# A nanobody against a halobacterial mannose-1-phosphate guanylyltransferase

A phenylalanine sits on a β-strand of the target, mannose-1-phosphate guanylyltransferase (GDP) from Halobacteria, with lysine, arginine and aspartate side chains around it. Next to this patch runs a loop rich in alanine and proline, and the starting nanobody lies across both.

Target sequence: MTHVPITELLEELEATDAHHREALETESMTVEVGRYPSASAAPKNPHNEDELYYVLSGRGKLRVGDETHDIEGGDLVYVEPEMEHDFFAIEEEITVLIVFGSAVDPTSYGIRESAEHTSE

Starting nanobody: DVQLVESGGGLVQPGGSLRLSCAASGDTSGLRYMGWYRQAPGKQRELVATIFSDGDAYYADSVKGRFTISRDNAKNTVYLQMNSLRPEDTAVYYCNAVVAVHDRFPEDYWGQGTLVTVSS

In silico complex, binder last:
Amino acid sequence: MTHVPITELLEELEATDAHHREALETESMTVEVGRYPSASAAPKNPHNEDELYYVLSGRGKLRVGDETHDIEGGDLVYVEPEMEHDFFAIEEEITVLIVFGSAVDPTSYGIRESAEHTSE
Amino acid sequence: DVQLVESGGGLVQPGGSLRLSCAASGDTSGLRYMGWYRQAPGKQRELVATIFSDGDAYYADSVKGRFTISRDNAKNTVYLQMNSLRPEDTAVYYCNAVVAVHDRFPEDYWGQGTLVTVSS
Repeated sequence: MTHVPITELLEELEATDAHHREALETESMTVEVGRYPSASAAPKNPHNEDELYYVLSGRGKLRVGDETHDIEGGDLVYVEPEMEHDFFAIEEEITVLIVFGSAVDPTSYGIRESAEHTSE
Repeated sequence: DVQLVESGGGLVQPGGSLRLSCAASGDTSGLRYMGWYRQAPGKQRELVATIFSDGDAYYADSVKGRFTISRDNAKNTVYLQMNSLRPEDTAVYYCNAVVAVHDRFPEDYWGQGTLVTVSS
């Protein structure tokens, strides 16, 4: 895996009016960029991976479980596996870096073998 | 598919009240939340209020304390009680419903809009 120009991926999302584009994928993580236009709803289905959002730009709200957070550029949000979460009340188009972690147990010392994993 | 049927719009004097209704029908399994947006002439569409399936609600600052969103889960119907109406509340009001599906992009549905006019 190598350098990924996130700005170019975001430009592609805008040009195609798409919500997500994969930036890179490894055995243990998937990285995407996301774009959620203003005055729209962007609900997210639960996933079995750990999920991080780093907000690149924009303003709105993100509900995680029963908690609501005002979000803006520079914010980091962690979403536990299987948690409902929804972007809503999007006042300014939100762009995010999204990282999914592997659902498979990592190996962390010499008595366990690393396992190959795929993300969905 | 989900169909949204809106009602309750009309002409009202400043300080008056209206109650909007939005009934969701069709395949409403997985309904995550419903809400109201509005669009005044020459302005962008903006969120007015959102209600989640557990009854938690959020309001735009401009309507907080004057508008109340509520939900009848048995009928999949959402209401917007609008009190202390002002001329700046004049807009087409749109119902929105968001339904979770088995992918990353839940579907959102919109009504055709109902006009609310606040003037003497």

That phenylalanine is Phe88, covered by Phe52 and Tyr58 of the binder's CDR2. Beside them, binder Asp54 and Asp56 form salt bridges with target Arg63. Tyr33 of CDR1 reaches from target Asp86 to Ala41 and Pro43 in the loop, while CDR3 follows the loop and extends to target His19 and His20. All structures and binding effects here are computational estimates, still to be tested by experiment.

## Round 1: T50I/Y58N

The paired CDR2 edit T50I/Y58N is expected to leave affinity about where it starts. Thr50 has no lasting contact with the target, whereas Ile50 reaches Phe88. Asn58 stays against Phe88, as the tyrosine does, and also meets target Lys61. A gain at one position could be masking a loss at the other, but the pair cannot tell us. The starting design remains the incumbent, the best design so far.

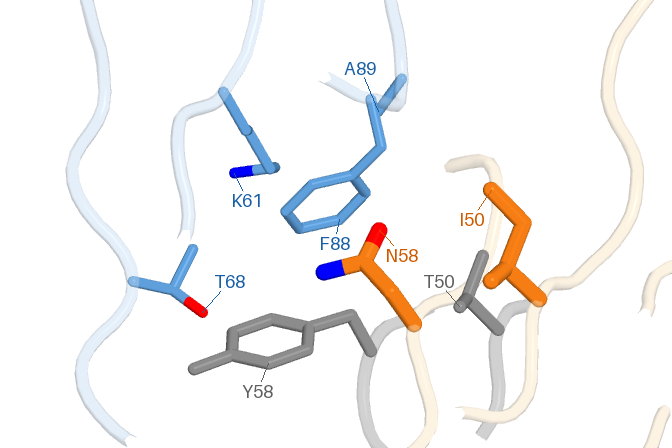
T50I/Y58N with target Lys61, Thr68, Phe88 and Ala89, showing old side chains in gray, new ones in orange and target residues in blue. The close-ups each come from a single predicted structure, whose polar contacts are dashed; some don't hold up in repeat predictions, and the text doesn't count them.

## Round 2: T50V

With T50V alone, predicted affinity is essentially unchanged. Valine replaces threonine's hydroxyl with a methyl group, and neither side chain engages the target consistently. Binder Arg32 and Val98 settle against target Pro43 and Ala41, respectively, without evident benefit. Simply making position 50 less polar seems to achieve little, and the edit is dropped.

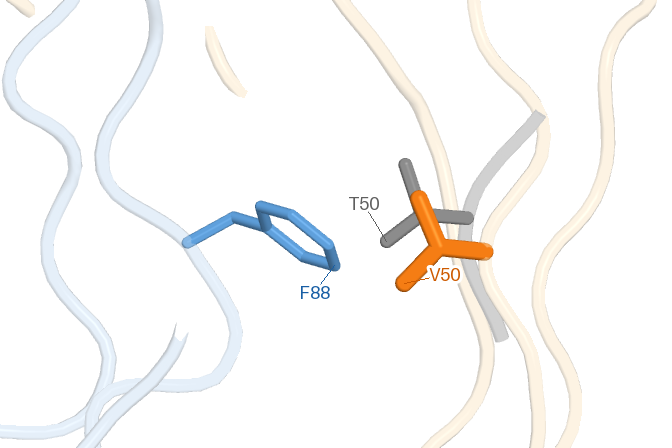
T50V beside target Phe88.

## Round 3: F52I/H102G

Together, F52I/H102G are expected to reduce affinity. In the incumbent, the Phe52 ring lies against target Arg63 and Phe88, while His102 in CDR3 has no regular partner. The edited binder cannot be placed reliably, so there are no new contacts to read. Losing the flat ring could be responsible, as could a glycine that loosens CDR3. Neither edit is kept.

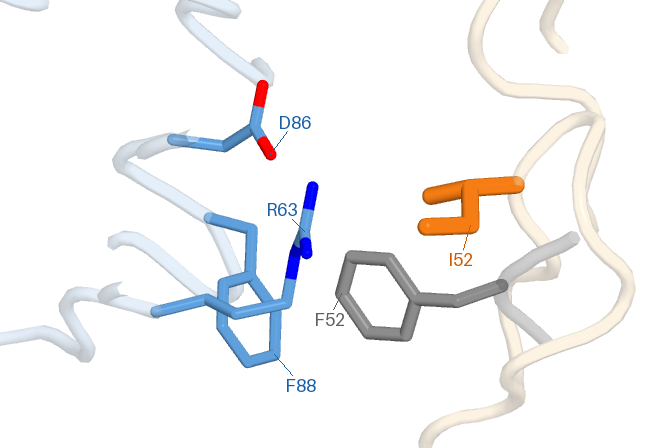
F52I with target Arg63, Asp86 and Phe88.

## Round 4: H102Q/F105H

The CDR3 pair H102Q/F105H makes no appreciable difference to expected affinity. Position 102 stays disengaged as glutamine. Phe105 rests against target His19 and His20, whereas the smaller, more polar histidine only grazes His20 and Asn45. Contacts appear elsewhere, including binder Pro106 against target Lys44, so either these compensate or the phenyl ring contributes little. The incumbent stands.

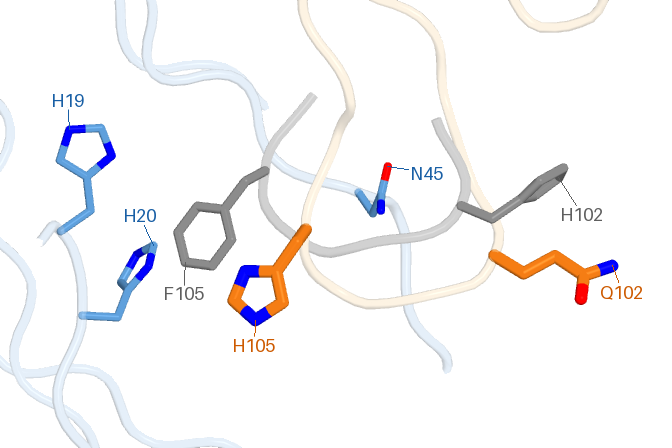
H102Q/F105H with target His19, His20 and Asn45.

## Round 5: Y58M

Y58M is expected to reduce affinity. A flexible thioether replaces the ring that lies on target Phe88, and the binder's position becomes too uncertain to interpret. It is tempting to conclude that position 58 must be aromatic, but asparagine is tolerated there alongside Ile50. The safer inference is that methionine alone substitutes poorly at this patch. Tyr58 stays.

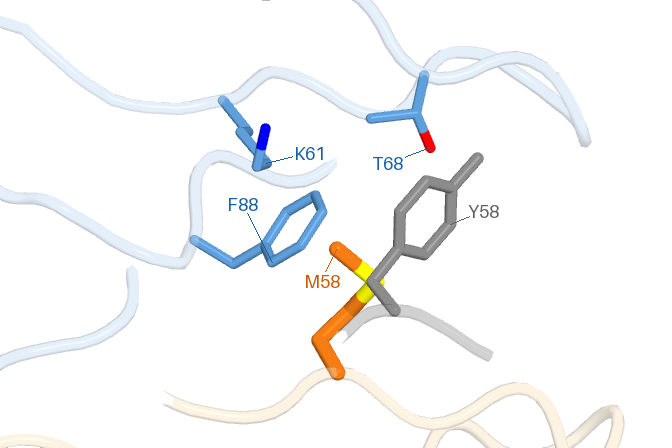
Y58M with target Lys61, Thr68 and Phe88.

## Round 6: F52K/Y58F

Reduced affinity is the prediction for F52K/Y58F. Both original residues touch target Phe88, and the variant yields no trustworthy arrangement of the complex. Lysine would put a positive charge near target Arg63, a plausible penalty, while phenylalanine removes the hydroxyl at position 58. Their effects cannot be separated, and both edits are discarded.

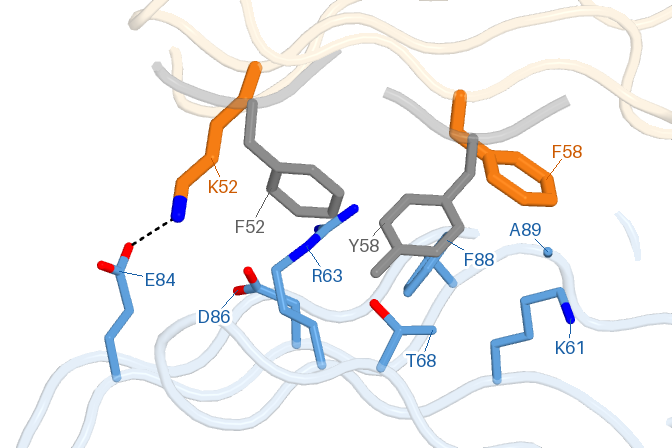
F52K/Y58F among target Lys61, Arg63, Thr68, Glu84, Asp86, Phe88 and Ala89.

## Round 7: D56T

D56T, in CDR2, is expected to hold affinity roughly level. The salt bridge to target Arg63 gives way to a hydrogen bond and close contact with the same arginine. Farther off, binder Arg104 loses target Glu32 and Phe100, while Arg32 and Val98 gain contact with the target loop. The charge at position 56 appears dispensable, but threonine offers no advantage and is not retained.

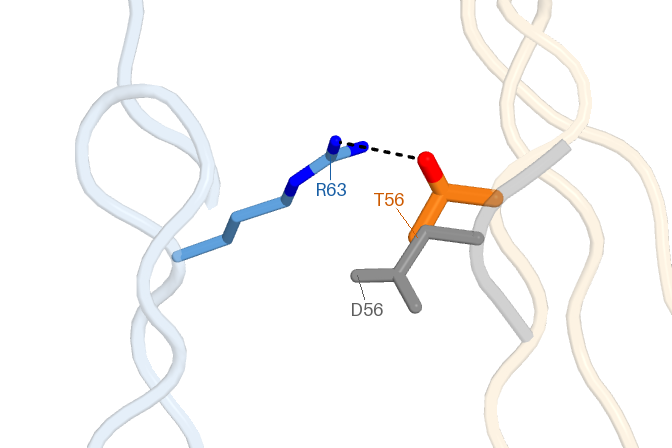
D56T beside target Arg63.

## Round 8: P106G

P106G, in CDR3, is expected to enhance affinity. Pro106 sits against target Pro43, whereas glycine only brushes His19, Ala42 and Pro43. Binder Arg32 picks up contact with Pro43, and Val101 loses its backbone hydrogen bond to target Asn45. These contacts do not explain the gain. Perhaps removing proline's ring lets the backbone fit the target loop with less strain. The Gly106 design becomes the incumbent.

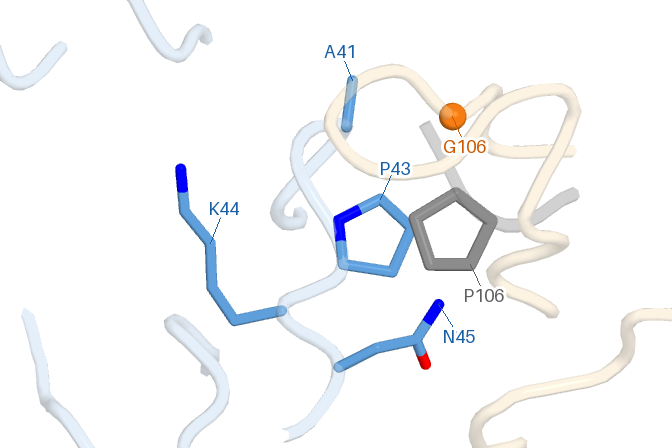
P106G with target Ala41, Pro43, Lys44 and Asn45.

## Round 9: D56V

On the Gly106 background, D56V is expected to enhance affinity greatly. Position 56 gives up its salt bridge to target Arg63 and instead lies against Asp66 in a neighbouring target loop. Binder Phe52 gains contact with target Asp86, although binder Asp54 now sits near the like charge of target Glu84.

A carboxylate close to Asp66 may pay more in repulsion and lost hydration than the salt bridge returns. Threonine also removes that charge, yet brings no gain on the starting background, so valine's hydrophobicity or the presence of Gly106 probably matters too. Val56 is carried forward.

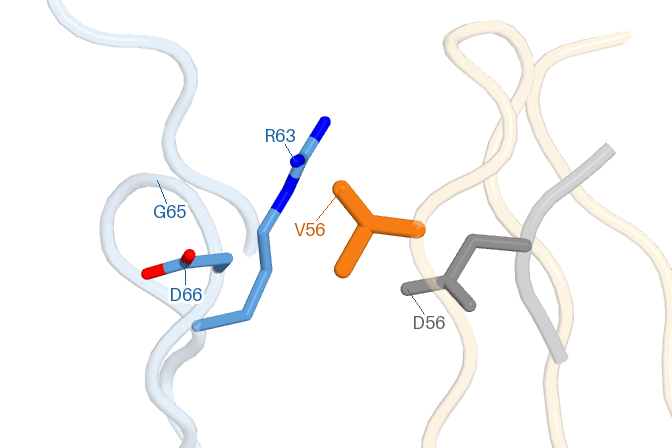
D56V with target Arg63, Gly65 and Asp66.

## Round 10: A100Y

A large reduction in affinity is expected from A100Y. Ala100 in CDR3 has no stable target contact. Tyrosine reaches target Asn45, but the whole binder shifts: Val56 moves from target Asp66 to Arg63, framework Leu47 slips from Phe88 to Ala89, and Arg104 leaves His20. The likely reading is that the bulky ring fits only by disturbing a better arrangement. Alanine is retained.

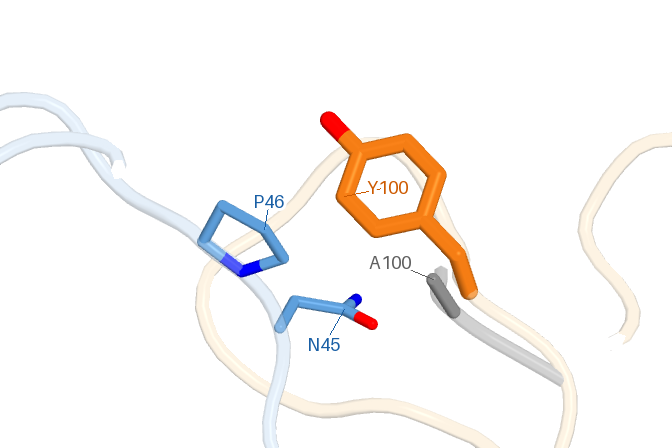
A100Y with target Asn45 and Pro46, the old binder superimposed on the new pose.

## Round 11: Y33W/A57T

The combination Y33W/A57T is expected to enhance affinity. In the incumbent, Tyr33 contacts target Asp86 and Phe88 and hydrogen bonds to the backbone of Phe87. Tryptophan gives up that bond, but keeps Asp86 and Phe88 while extending to Ala41 and Pro43, so its broad indole spans strand and loop.

Position 57 in CDR2 has no persistent target contact as either residue. That makes Trp33 the more obvious explanation, though an indirect contribution from Thr57 cannot be excluded. Both edits enter the incumbent.

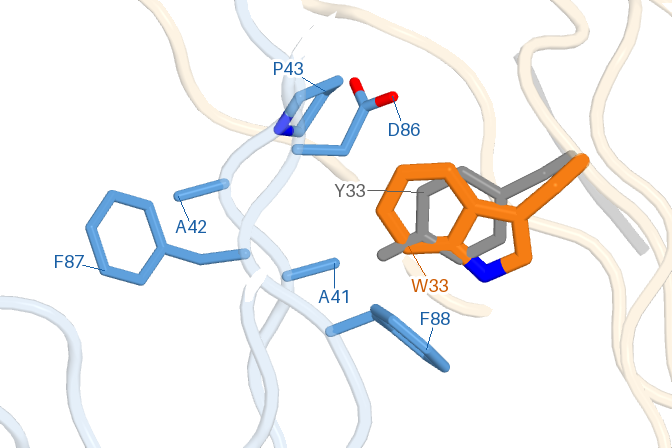
Y33W with target Ala41, Ala42, Pro43, Asp86, Phe87 and Phe88.

## Round 12: W33K

W33K is expected to reduce affinity sharply. Lysine finds good polar partners, forming a salt bridge with target Asp86 and hydrogen bonds to the backbones of Ala41 and Phe87. However, the indole's contacts with Pro43 and Phe88 disappear, and the binder changes position. This part of the site seems to value broad nonpolar coverage above polar bonds, which must compete with water. Trp33 stays.

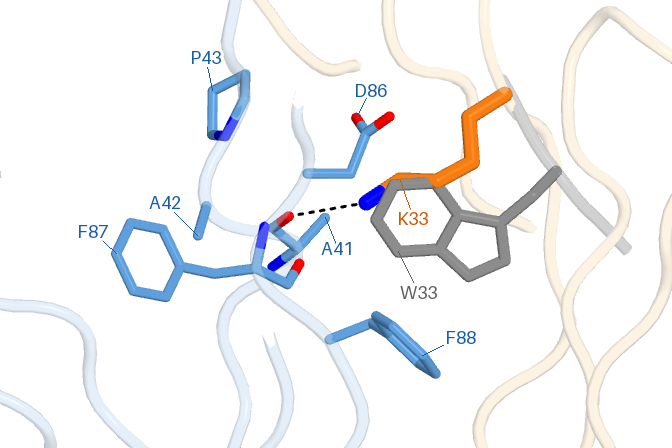
W33K with target Ala41, Ala42, Pro43, Asp86, Phe87 and Phe88.

## Round 13: F105T

Expected affinity is about the same after F105T. By now Phe105 touches target His19, Pro37, Ser40 and Ala41, of which threonine keeps only His19. Together with the tolerated histidine in round 4, this suggests that the ring contributes less than its footprint implies. The incumbent keeps its phenylalanine.

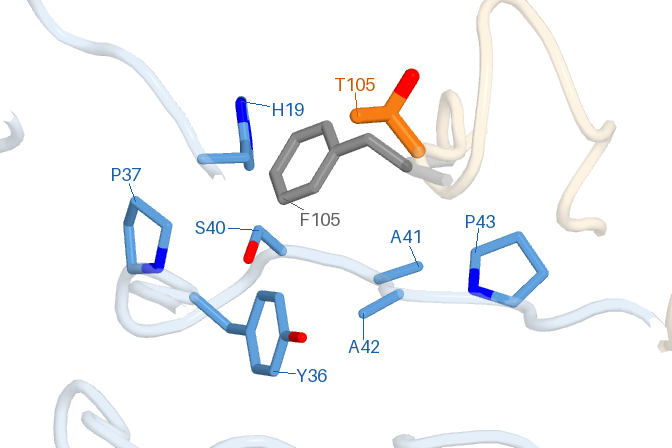
F105T with target His19, Tyr36, Pro37 and Ser40 through Pro43.

## Round 14: F52W

The edit F52W is expected to reduce affinity. Tryptophan preserves the contacts with target Arg63 and Phe88, adds Thr68, and exchanges close packing against Asp86 for a hydrogen bond. Elsewhere, binder Arg104 comes close to the positive charge of target Lys44. The local contacts give no clear reason for the loss, though the larger ring may fit less comfortably. Phe52 remains.

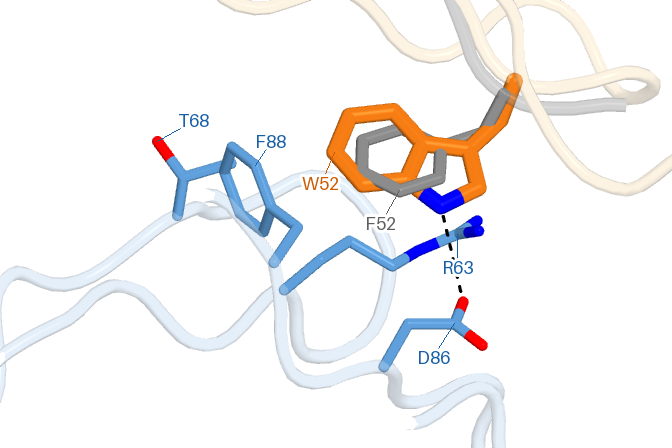
F52W with target Arg63, Thr68, Asp86 and Phe88.

## Round 15: V56D

Restoring the original aspartate with V56D is expected to reduce affinity. The salt bridge to target Arg63 returns, but the side chain also stays against target Asp66, putting acidic groups side by side. This agrees with round 9 and supports the inference that a small hydrophobic residue suits the spot better. Val56 is kept.

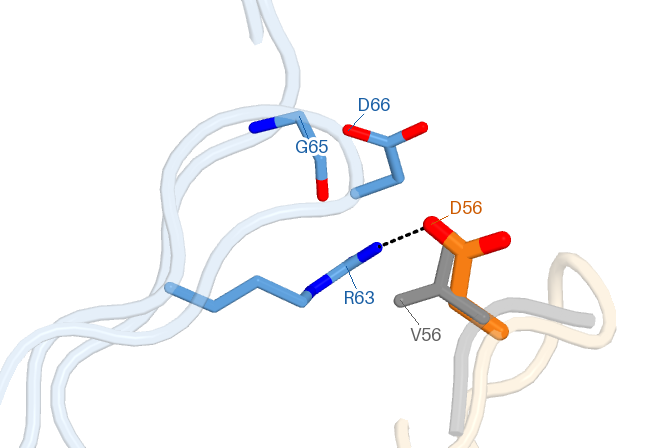
V56D with target Arg63, Gly65 and Asp66.

## Round 16: D103T

For D103T, in CDR3, the expectation is greatly reduced affinity. Neither aspartate nor threonine holds a steady contact with the target, and the only loss is between the adjacent binder Arg104 and target Lys44. That hardly accounts for so large an effect. Asp103 may support a loop shape that β-branched threonine disfavors, but this is conjecture. The edit is rejected.

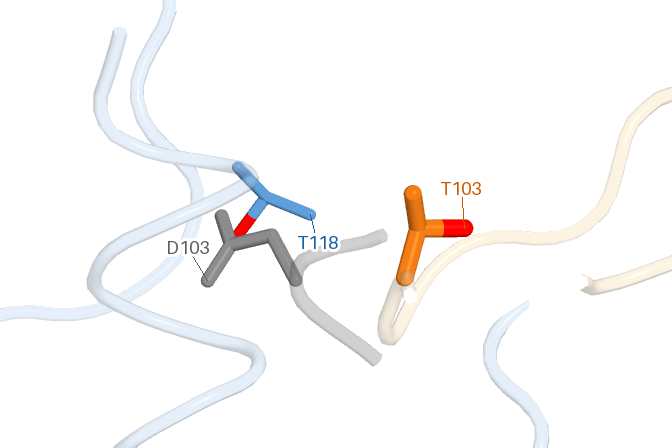
D103T with target Thr118, the old binder superimposed on the new pose.

## The final design and what the target favors

The best design is the incumbent from round 11. It carries Y33W/D56V/A57T/P106G, which together are expected to enhance affinity greatly over the start, and its interface is modelled with confidence.

Final nanobody: DVQLVESGGGLVQPGGSLRLSCAASGDTSGLRWMGWYRQAPGKQRELVATIFSDGVTYYADSVKGRFTISRDNAKNTVYLQMNSLRPEDTAVYYCNAVVAVHDRFGEDYWGQGTLVTVSS

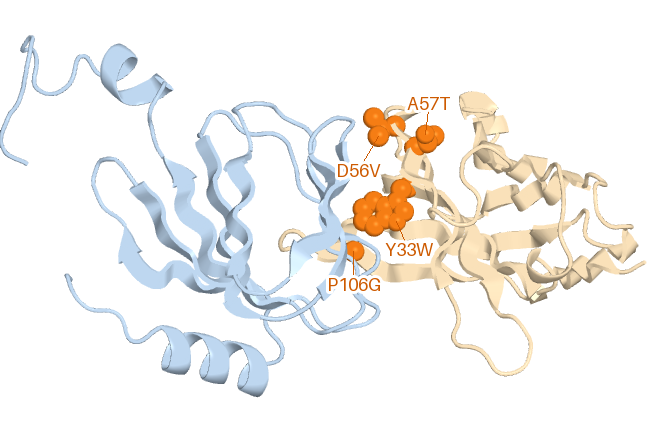
The whole final complex, with the target in pale blue, the binder in pale orange and side chains that differ from the start as orange spheres.

The predictions favor a binder that surrounds target Phe88 with hydrophobic side chains. Tryptophan at position 33 links that ring to target Ala41 and Pro43, and phenylalanine at 52 also covers Arg63 and Asp86. Tyr58, which hydrogen bonds to target Lys61, completes the cluster with Leu47. At the edge, valine at 56 is preferred against target Asp66, leaving binder Asp54 to pair with Arg63.

In CDR3, the favored residues are alanine at 100, aspartate at 103 and glycine at 106, whose backbone hydrogen bonds to that of target Ala41 in the final model. Position 105 is more forgiving, as is 50 in CDR2. The predictions argue against lysine at 33, tryptophan at 52, aspartate at 56, methionine at 58, tyrosine at 100 and threonine at 103. More generally, they discourage trading well-fitted nonpolar contact for an extra salt bridge or hydrogen bond on this surface.